Engineer: The surface to cover is a mostly helical patch on an ArsR family transcriptional regulator, with exposed hydrophobic side chains among charged ones, mainly basic. The binder is an 81-residue minibinder.

Target: MPEDLDRVWKALGDETRRSILDFLRDGPRTTTEIVAQFPQLSRFGVMKHIDVLREASLILTREQGRQRINTLNAVPIQQIYERWVSRYEGFWASTLLRIRDDAEPASAPEDPPRSTDPEDP

Starting binder: MSLREILEEAVKTLESMLSPYSQGDKDSDRMIALAEKLEKVDPEHFDEVGGFLEGLFASHDKEEKRKSIRKMKKKLEKALQ

The predicted pose of the binder on its target:
């Protein structure tokens, strides 16, 4: 279990692999479609990234005829969210209330969705 | 790079991949770059190395990967002689 999360973190640590996952959010894609979407990568580079993502269970690959179809598996991402991100939501809510202390505390939103979390630079 | 230089670097990279101190992703990236250079100068060896890389990235078995690496290394060493 912890070993599986380590592989997920390593897989997510690469910008290209995150972009591949974003491309898969809209639906399943063949390996050929992924290669076409990332022209800065060779076919082999794409296959290497797919291998890493598959080993982390972030994608599922199935063969259909002569093609390989890749599908996003969001379960490991949900596991990271539940284990790590949800732990820190209370901290951010407290920080937001201090920033907004010009307003009545009872009228302030206490815990908005993650939409108030700035994207890392 | 000449054909000989490409093959020599490929052998060194395959040897590094078999080492207990393998650099993982860096060795894979180097092999990919060498295969791309090989495509321009020796399409026959490019077909063989490309097939090796495709099998390597499709395999789930570490010992199968290592056996494939050893086999490719020997083939390229023979081509250098």
């Amino acid at each position: 279990m912890p070993e599986d999360l380590d592989r997920v973190w390593k897989a997510l640590g690469d910008e290209t692999r995150r972009s591949i996952l974003d491309f898969l959010r809209d639906g399943p894609r063949t390996t050929t479609e992924i290669v076409a979407q990332f022209p800065q990568l060779s076919r082999f580079g794409v296959m290497k990234h797919i291998d890493v993502l598959r080993e982390a269970s972030l994608i599922l690959t199935r063969e259909q005829g002569r093609q390989r179809i890749n599908t996003l598996n969001a379960v490991p991402i949900q596991q990271i969210y539940e284990r790590w991100v949800s732990r820190y939501e209370g901290f951010w809510a407290s920080t937001l209330l201090r920033i907004r202390d010009d307003a009545e505390p009872a009228s302030a939103p206490e815990d908005p969705p993650r939409s108030t979390d700035p994207e890392d630079p | 790079m000449s054909l000989r230089e490409i093959l020599e670097e490929a052998v060194k990279t395959l040897e590094s991949m078999l080492s207990p101190y393998s650099q993982g992703d860096k060795d894979s990236d180097r092999m990919i770059a060498l295969a791309e250079k090989l495509e321009k100068v020796d399409p026959e060896h490019f077909d063989e190395v490309g097939g090796f890389l495709e099998g390597l990235f499709a395999s789930h078995d570490k010992e199968e990967k290592r056996k494939s690496i050893r086999k490719m290394k020997k083939k390229l060493e023979k081509a250098l002689q």

Analyst: Every structure and binding change here comes from computation, not measurement. Each trial mutates the incumbent, the best binder so far, and the contact partners I name belong to the target.

Engineer: Trial 1 combines p.Ile32Trp and p.Lys65Tyr. Binder Ile32, in helix 2, rests against target Phe44 and Lys48; Lys65, in helix 4, forms salt bridges with Asp51 and Glu55. What is the expected outcome relative to the starting design?

Analyst: Likely impaired, with no reliable placement on the target. Tryptophan may crowd the interface, and tyrosine lacks the charge for those bridges; either could be responsible.

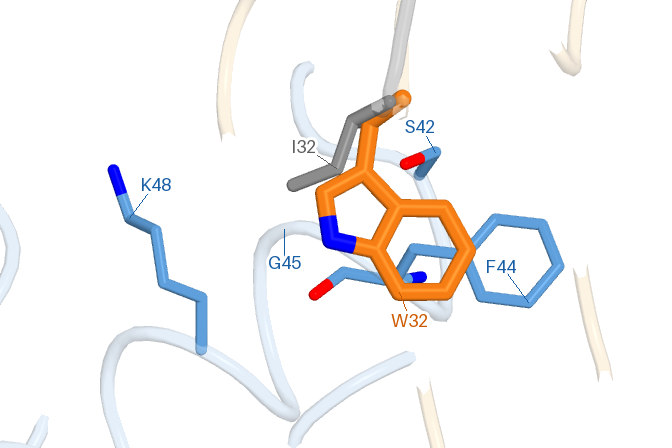
Binder p.Ile32Trp overlaid on the earlier pose near target Phe44 and Lys48, with the old side chain gray, the new one orange and target residues blue. Throughout, dashed lines are the polar contacts of just the one model drawn; some don't hold up in repeat predictions, and the text doesn't count them.

Engineer: Trial 2 has p.His60Asp and p.Met72Gln. Binder His60, in a loop, leans on target Arg54; Met72, in helix 4, has no steady partner. True or false: variant and incumbent bind about equally?

Analyst: False; the variant is predicted to bind better, and becomes the incumbent with both mutations. Asp60 forms a salt bridge with target Arg54, binder Ala58 gains a backbone hydrogen bond to Arg68, and Gln72 stays out of contact. An acid plausibly suits this basic edge, but neither mutation is isolated.

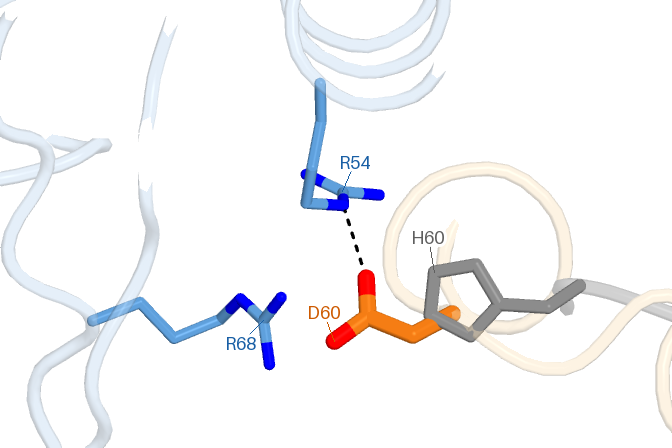
Binder p.His60Asp with target Arg54 and Arg68.

Engineer: Trial 3 pairs p.Asp29Glu with p.Lys65Phe. Binder Asp29, in helix 2, pairs with target Lys48, and Lys65 with Asp51 and Glu55. Is it worth pursuing?

Analyst: No, predicted binding is far worse, and the pose is uncertain. Glutamate keeps the charge but changes the reach, while phenylalanine offers the target's acids no countercharge, which may be the greater cost.

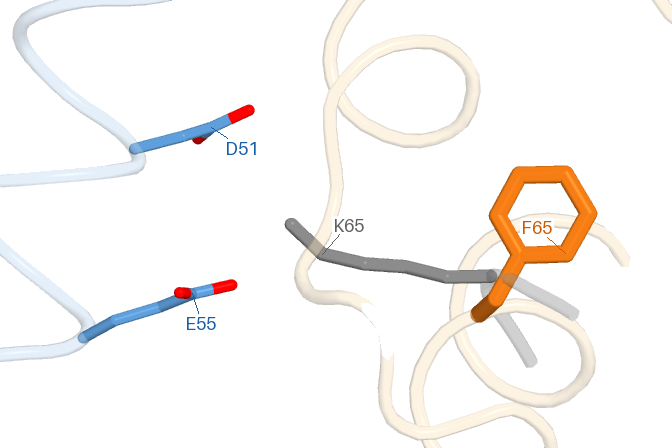
Binder p.Lys65Phe with target Asp51 and Glu55.

Engineer: Trial 4 makes p.Leu53Ile and p.Ala58Pro in helix 3. Binder Leu53 touches target Phe44, and Ala58 has its backbone bond to Arg68. Would this be preferred?

Analyst: No, the incumbent is expected to bind far better. The variant has no dependable pose. Proline can distort a helix, and isoleucine's branching near the backbone may fit Phe44 poorly.

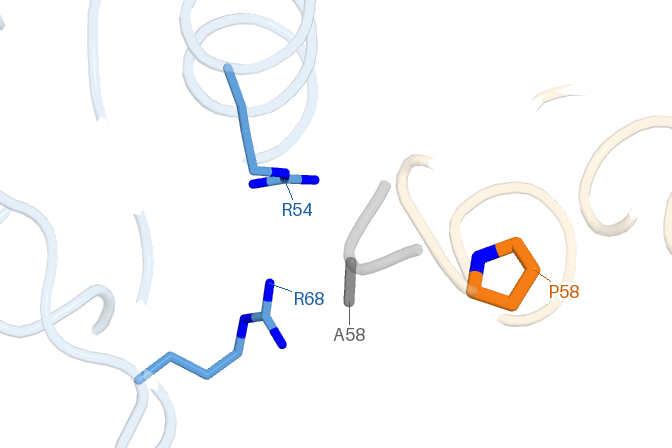
Binder p.Ala58Pro overlaid on the earlier pose, with target Arg54 and Arg68.

Engineer: Trial 5 is p.Phe46Val with p.Glu54Arg, both in helix 3. Binder Phe46 meets target Phe44; Glu54 forms a salt bridge with Arg43 and lies against Phe44 and Met47. What is the forecast?

Analyst: Likely greatly impaired, with no clear docking position. Arginine would put a positive charge beside target Arg43, and valine offers Phe44 less surface than a ring does.

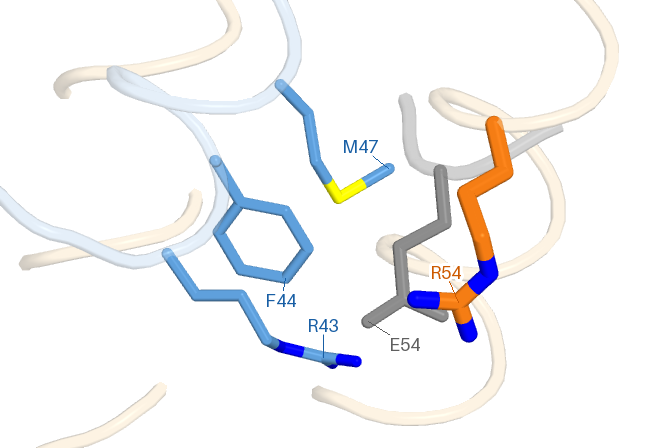
Binder p.Glu54Arg with target Arg43, Phe44 and Met47.

Engineer: Trial 6 brings p.Asp25Thr and p.Phe57Asn. In the incumbent, binder Asp25 in helix 2 forms a salt bridge with target Arg17. Phe57, in helix 3, lies against Met47, Lys48 and Asp51, with a backbone hydrogen bond to Arg54. Is it true that the two bind about equally?

Analyst: False; modelled binding is far worse, and the complex is poorly defined. Threonine removes a charge, and small, polar asparagine probably cannot fill the ring's space.

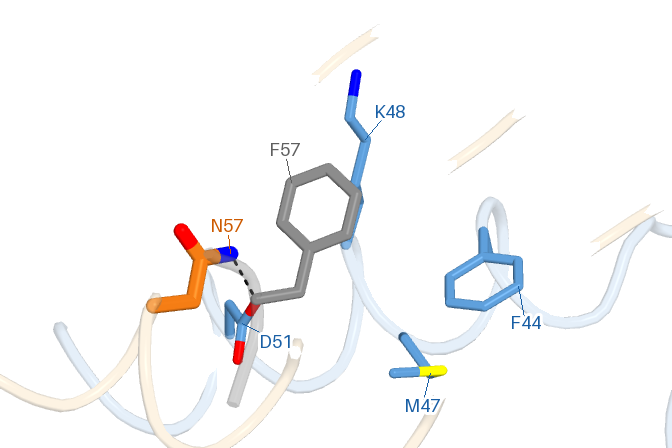
Binder p.Phe57Asn with target Met47, Lys48 and Asp51.

Engineer: Trial 7 puts p.Asp25Thr with p.Leu53Tyr, changing the binder's partners for target Arg17 and Phe44, respectively. Is this one worth taking further?

Analyst: No, it is predicted to bind much more weakly and finds no convincing pose. The lost charge could explain that, as could tyrosine's bulk beside Phe44.

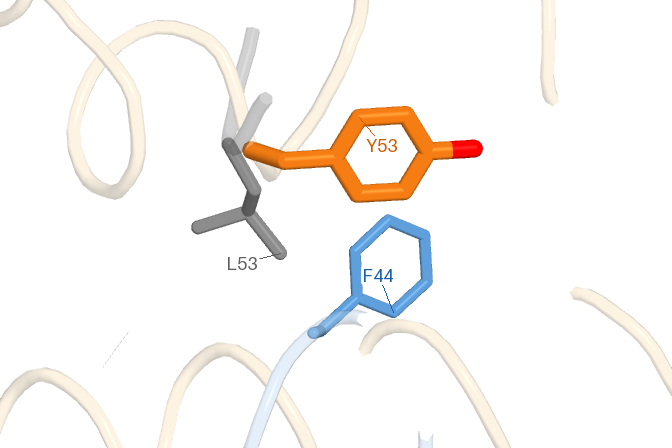
Binder p.Leu53Tyr overlaid on the earlier pose, with target Phe44.

Engineer: Trial 8 uses p.His45Phe and p.Glu54Ile. Binder His45, in helix 3, has no lasting target contact; Glu54 engages Arg43, Phe44 and Met47. Is the variant preferable?

Analyst: No, the prediction strongly favors the incumbent, and the variant's placement is unresolved. Isoleucine could supply hydrophobic contact but cannot pair with Arg43. That seems the likelier cause, though an indirect effect of binder Phe45 remains possible.

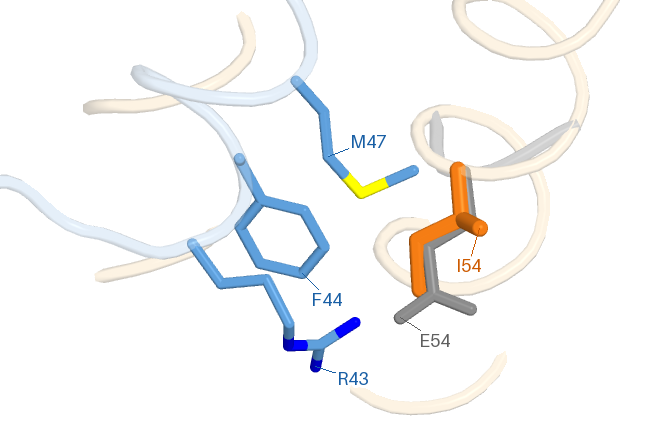
Binder p.Glu54Ile overlaid on the earlier pose, with target Arg43, Phe44 and Met47.

Engineer: Trial 9 joins p.Ser28Gln and p.Phe57Arg. Binder Ser28, in helix 2, touches target Lys48, as does Phe57, which also covers Met47 and Asp51. What should we expect?

Analyst: Binding is likely far weaker, with no trustworthy pose. Arginine would replace a flat hydrophobic ring with a positive charge near Lys48, and glutamine may crowd that same lysine.

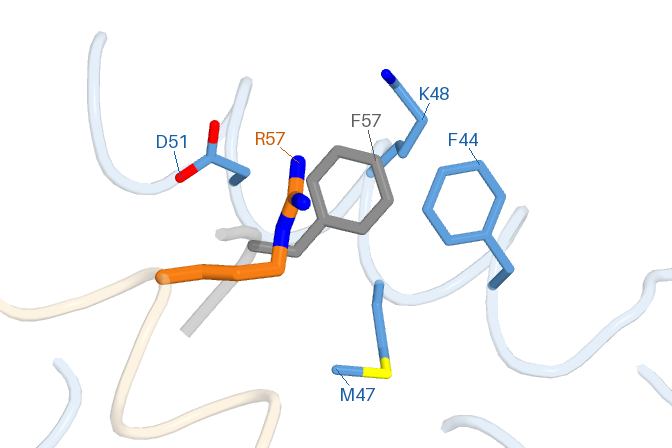
Binder p.Phe57Arg with target Met47, Lys48 and Asp51.

Engineer: Trial 10 is p.Phe46Tyr plus p.Lys65Ala. Binder Phe46 contacts target Phe44, and Lys65 bridges to Asp51 and Glu55. Suppose I claim binding stays about equal.

Analyst: False; it is computed to be far worse. Tyr46 still meets Phe44, but Ala65 has no steady partner. Elsewhere, binder Asp25 and Ser28 gain hydrogen bonds to target Lys48, the first through backbone, and Ala35 reaches Phe44. The Ala58 bond to Arg68 goes, as does a like-charge approach of binder Lys62 to target Arg7. Losing the lysine's salt bridges may let the binder shift, though the added hydroxyl could contribute.

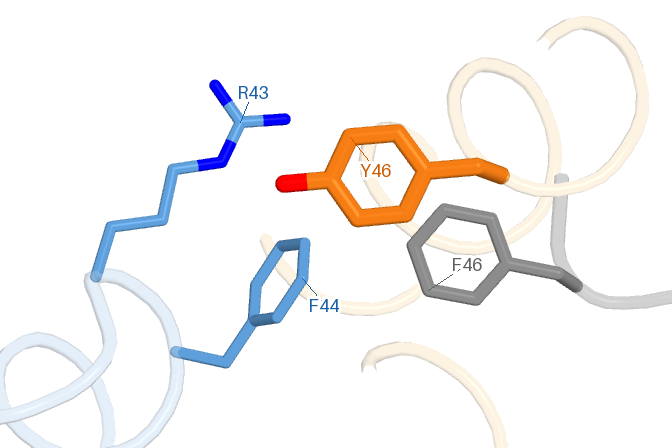
Binder p.Phe46Tyr with target Arg43 and Phe44.

Engineer: Trial 11 has p.Leu53Ser and p.Phe57Tyr. Binder Leu53 sits against target Phe44, and Phe57 against Met47, Lys48 and Asp51. Does it merit pursuit?

Analyst: No, expected binding is far worse, and no pose stands out. Serine gives up hydrophobic surface, while tyrosine's hydroxyl may find neither room nor a partner.

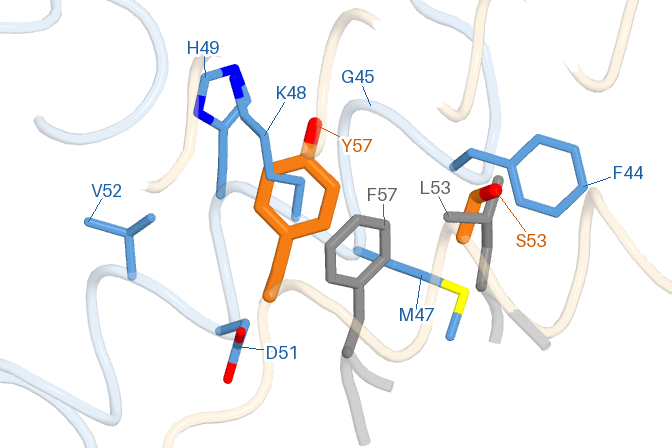
Binder p.Phe57Tyr and p.Leu53Ser overlaid on the earlier pose, with target Phe44, Met47, Lys48 and Asp51.

Engineer: Trial 12 combines p.Phe46Leu and p.Phe57Tyr, altering the binder's ring against target Phe44 and its ring over Met47, Lys48 and Asp51. Would you choose it over the incumbent?

Analyst: No, the incumbent is predicted to bind far better. The variant cannot be placed with confidence. Both mutations are conservative, which suggests that exact shape matters at one or both positions.

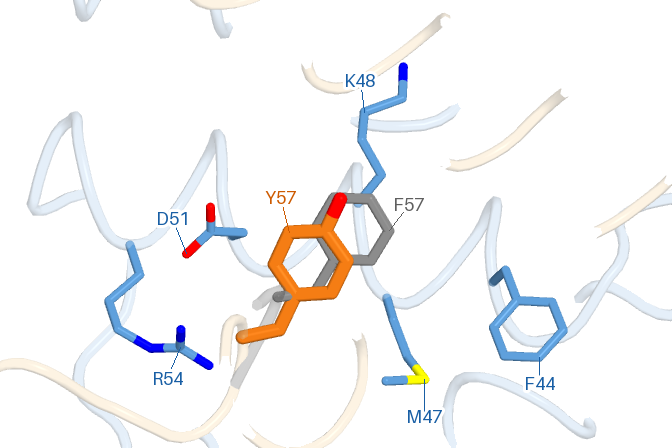
Binder p.Phe57Tyr with target Met47, Lys48, Asp51 and Arg54.

Engineer: Trial 13 makes p.Glu54Gln and p.Lys62His. Binder Glu54 pairs with target Arg43 and touches Phe44 and Met47; Lys62, in helix 4, sits near the similarly charged Arg7. What is the expected result?

Analyst: Likely impaired. Gln54 keeps only the Met47 contact, His62 grazes target Glu55, and binder Glu36 now nestles against Ser42. Glutamine is close to glutamate in shape, so the missing charge is a plausible cause, although the histidine comes with it.

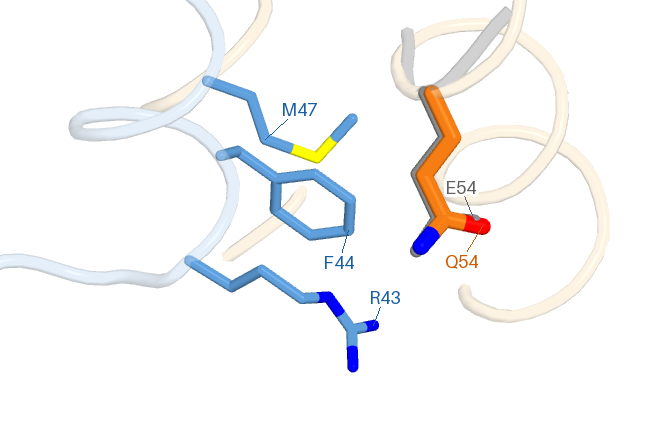
Binder p.Glu54Gln with target Arg43, Phe44 and Met47.

Engineer: Trial 14 pairs p.Phe46Val with p.Glu54Lys. Both original binder residues touch target Phe44, and Glu54 also engages Arg43 and Met47. About equal binding: true or false?

Analyst: False; predicted binding falls sharply, without a credible pose. Lysine, like arginine, would repel Arg43. Both charge reversals come with the valine, however, so their own cost is unknown.

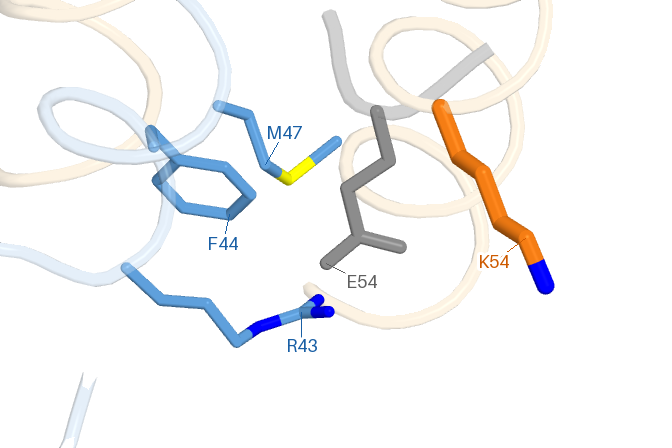
Binder p.Glu54Lys with target Arg43, Phe44 and Met47.

Engineer: Trial 15 brings p.Glu48Met and p.Asp60Val. Binder Glu48, in helix 3, has no steady partner; Asp60 forms the salt bridge with target Arg54. Is it worth pursuing?

Analyst: Not for binding, which is predicted to be about unchanged, so the incumbent stays. Met48 makes no steady contact either, and Val60 rests against Arg54. Nonpolar contact with the arginine may stand in for charge pairing, so that bridge looks dispensable.

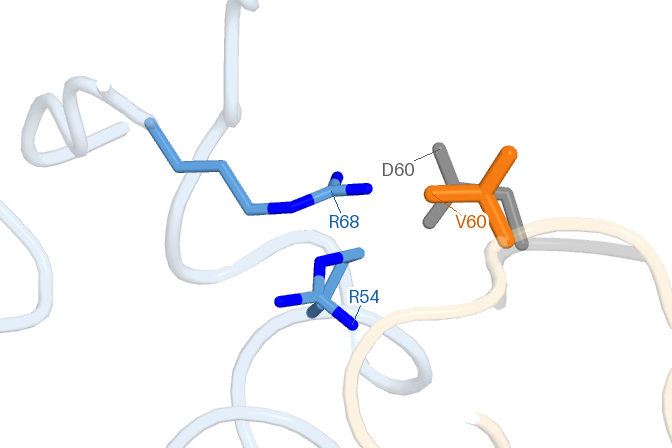
Binder p.Asp60Val with target Arg54 and Arg68.

Engineer: Trial 16 is p.Glu36Ser with p.Phe57Tyr. Binder Glu36, in helix 2, hydrogen-bonds to target Ser42, and Phe57 covers Met47, Lys48 and Asp51. Would the variant be preferred?

Analyst: No, the incumbent is far ahead in predicted binding, and the variant's pose is doubtful. Serine may be too short to reach Ser42. Tyr57 has now accompanied large losses with different companions, casting suspicion on its hydroxyl.

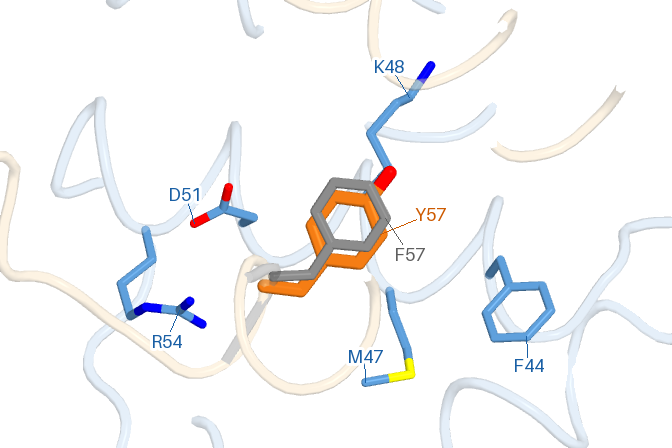
Binder p.Phe57Tyr overlaid on the earlier pose, with target Met47, Lys48, Asp51 and Arg54.

Engineer: Trial 17 uses p.Asp25Glu and p.Lys75Arg. Binder Asp25 pairs with target Arg17, while Lys75, in helix 4, has no steady contact. What is the forecast?

Analyst: Likely greatly improved, and both mutations enter the new incumbent. Glu25 keeps the Arg17 bridge, and also lies along Lys48 and forms a salt bridge with it. The extra methylene plausibly supplies the reach, at the price of nearing the target's negative Asp14. Arg75 has no steady partner, though its share cannot be separated.

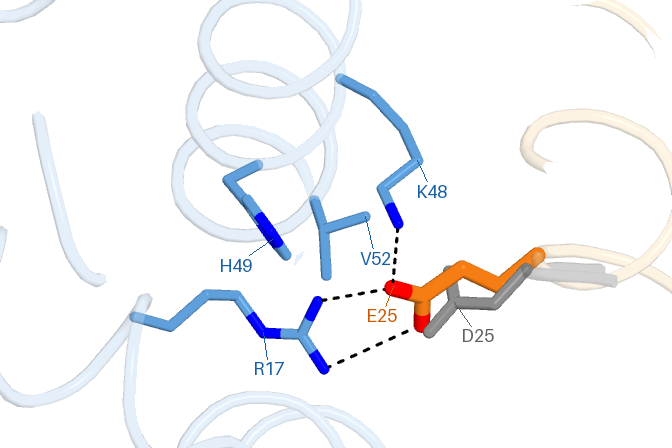
Binder p.Asp25Glu with target Arg17 and Lys48.

Engineer: Trial 18 combines p.Glu25Asp and p.Leu53Trp. Binder Glu25 spans target Arg17 and Lys48, near Asp14, and Leu53 touches Phe44. True or false: binding is about equal?

Analyst: False; it is expected to be far worse, with no reliable arrangement. Aspartate probably gives up the reach to Lys48. Earlier designs dock with Asp25, though, so tryptophan crowding Phe44 may better explain the lost pose.

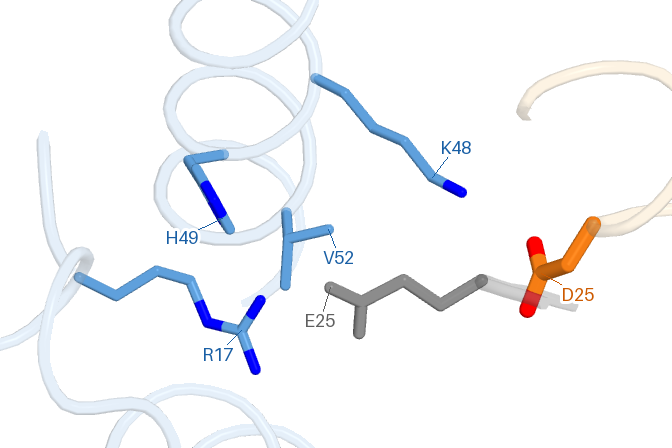
Binder p.Glu25Asp with target Arg17 and Lys48.

Engineer: Trial 19 has p.Glu25Trp and p.Glu54Ile. Binder Glu25 pairs with target Arg17 and Lys48; Glu54 pairs with Arg43 and lies against it, Phe44 and Met47. Is it worth pursuing?

Analyst: No, modelled binding is far worse, and the placement is uncertain. Both acids become hydrophobic residues, presumably leaving the target's positive charges poorly matched.

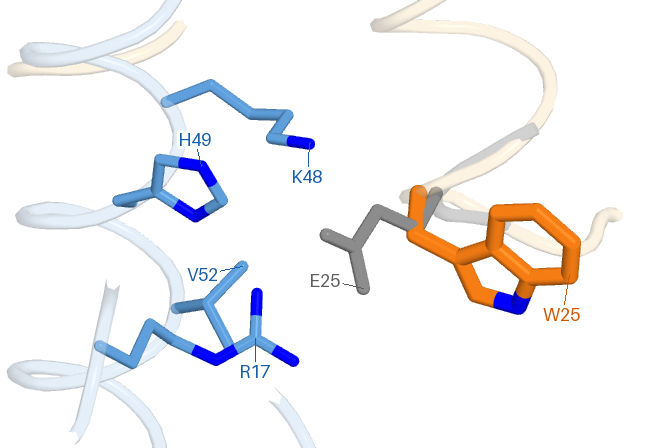
Binder p.Glu25Trp overlaid on the earlier pose, with target Arg17 and Lys48.

Engineer: Which design comes out best overall?

Analyst: The one from trial 17, carrying p.Asp25Glu, p.His60Asp, p.Met72Gln and p.Lys75Arg. It is predicted to bind far better than the start, with a confidently modelled interface.

Final binder: MSLREILEEAVKTLESMLSPYSQGEKDSDRMIALAEKLEKVDPEHFDEVGGFLEGLFASDDKEEKRKSIRKQKKRLEKALQ

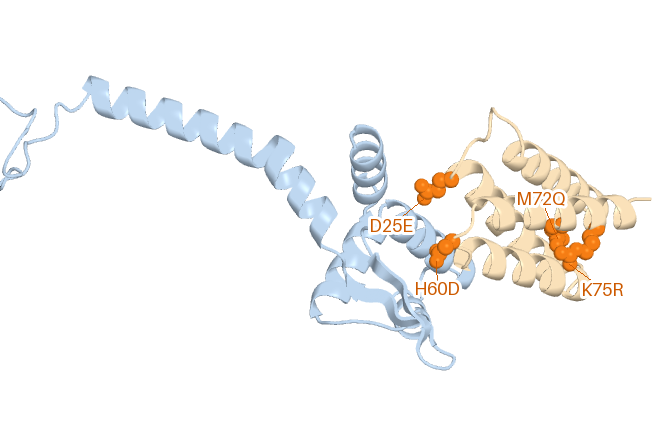
The whole final complex, with the target pale blue, the binder pale orange and side chains that differ from the start as orange spheres.

Engineer: So what does this target want from a binder?

Analyst: The predictions favor a closely fitted hydrophobic center with complementary charges around it, though paired mutations make each position's role an inference. Binder Ile32, Phe46 and Leu53 gather around target Phe44, and Phe57 covers Met47, Lys48 and Asp51. Among the charges, they favor binder Glu25 reaching Arg17 and Lys48, Asp29 beside Lys48, Glu54 against Arg43, and Lys65 facing Asp51. Binder Ser28 and Glu36 add contacts with Lys48 and Ser42, and position 60 appears to accept aspartate or valine beside target Arg54.

They disfavor resizing the binder's central side chains or making them polar, even with tyrosine at 57, as well as proline at 58, removing the charge at 25 or 65, and neutralizing or reversing it at 54.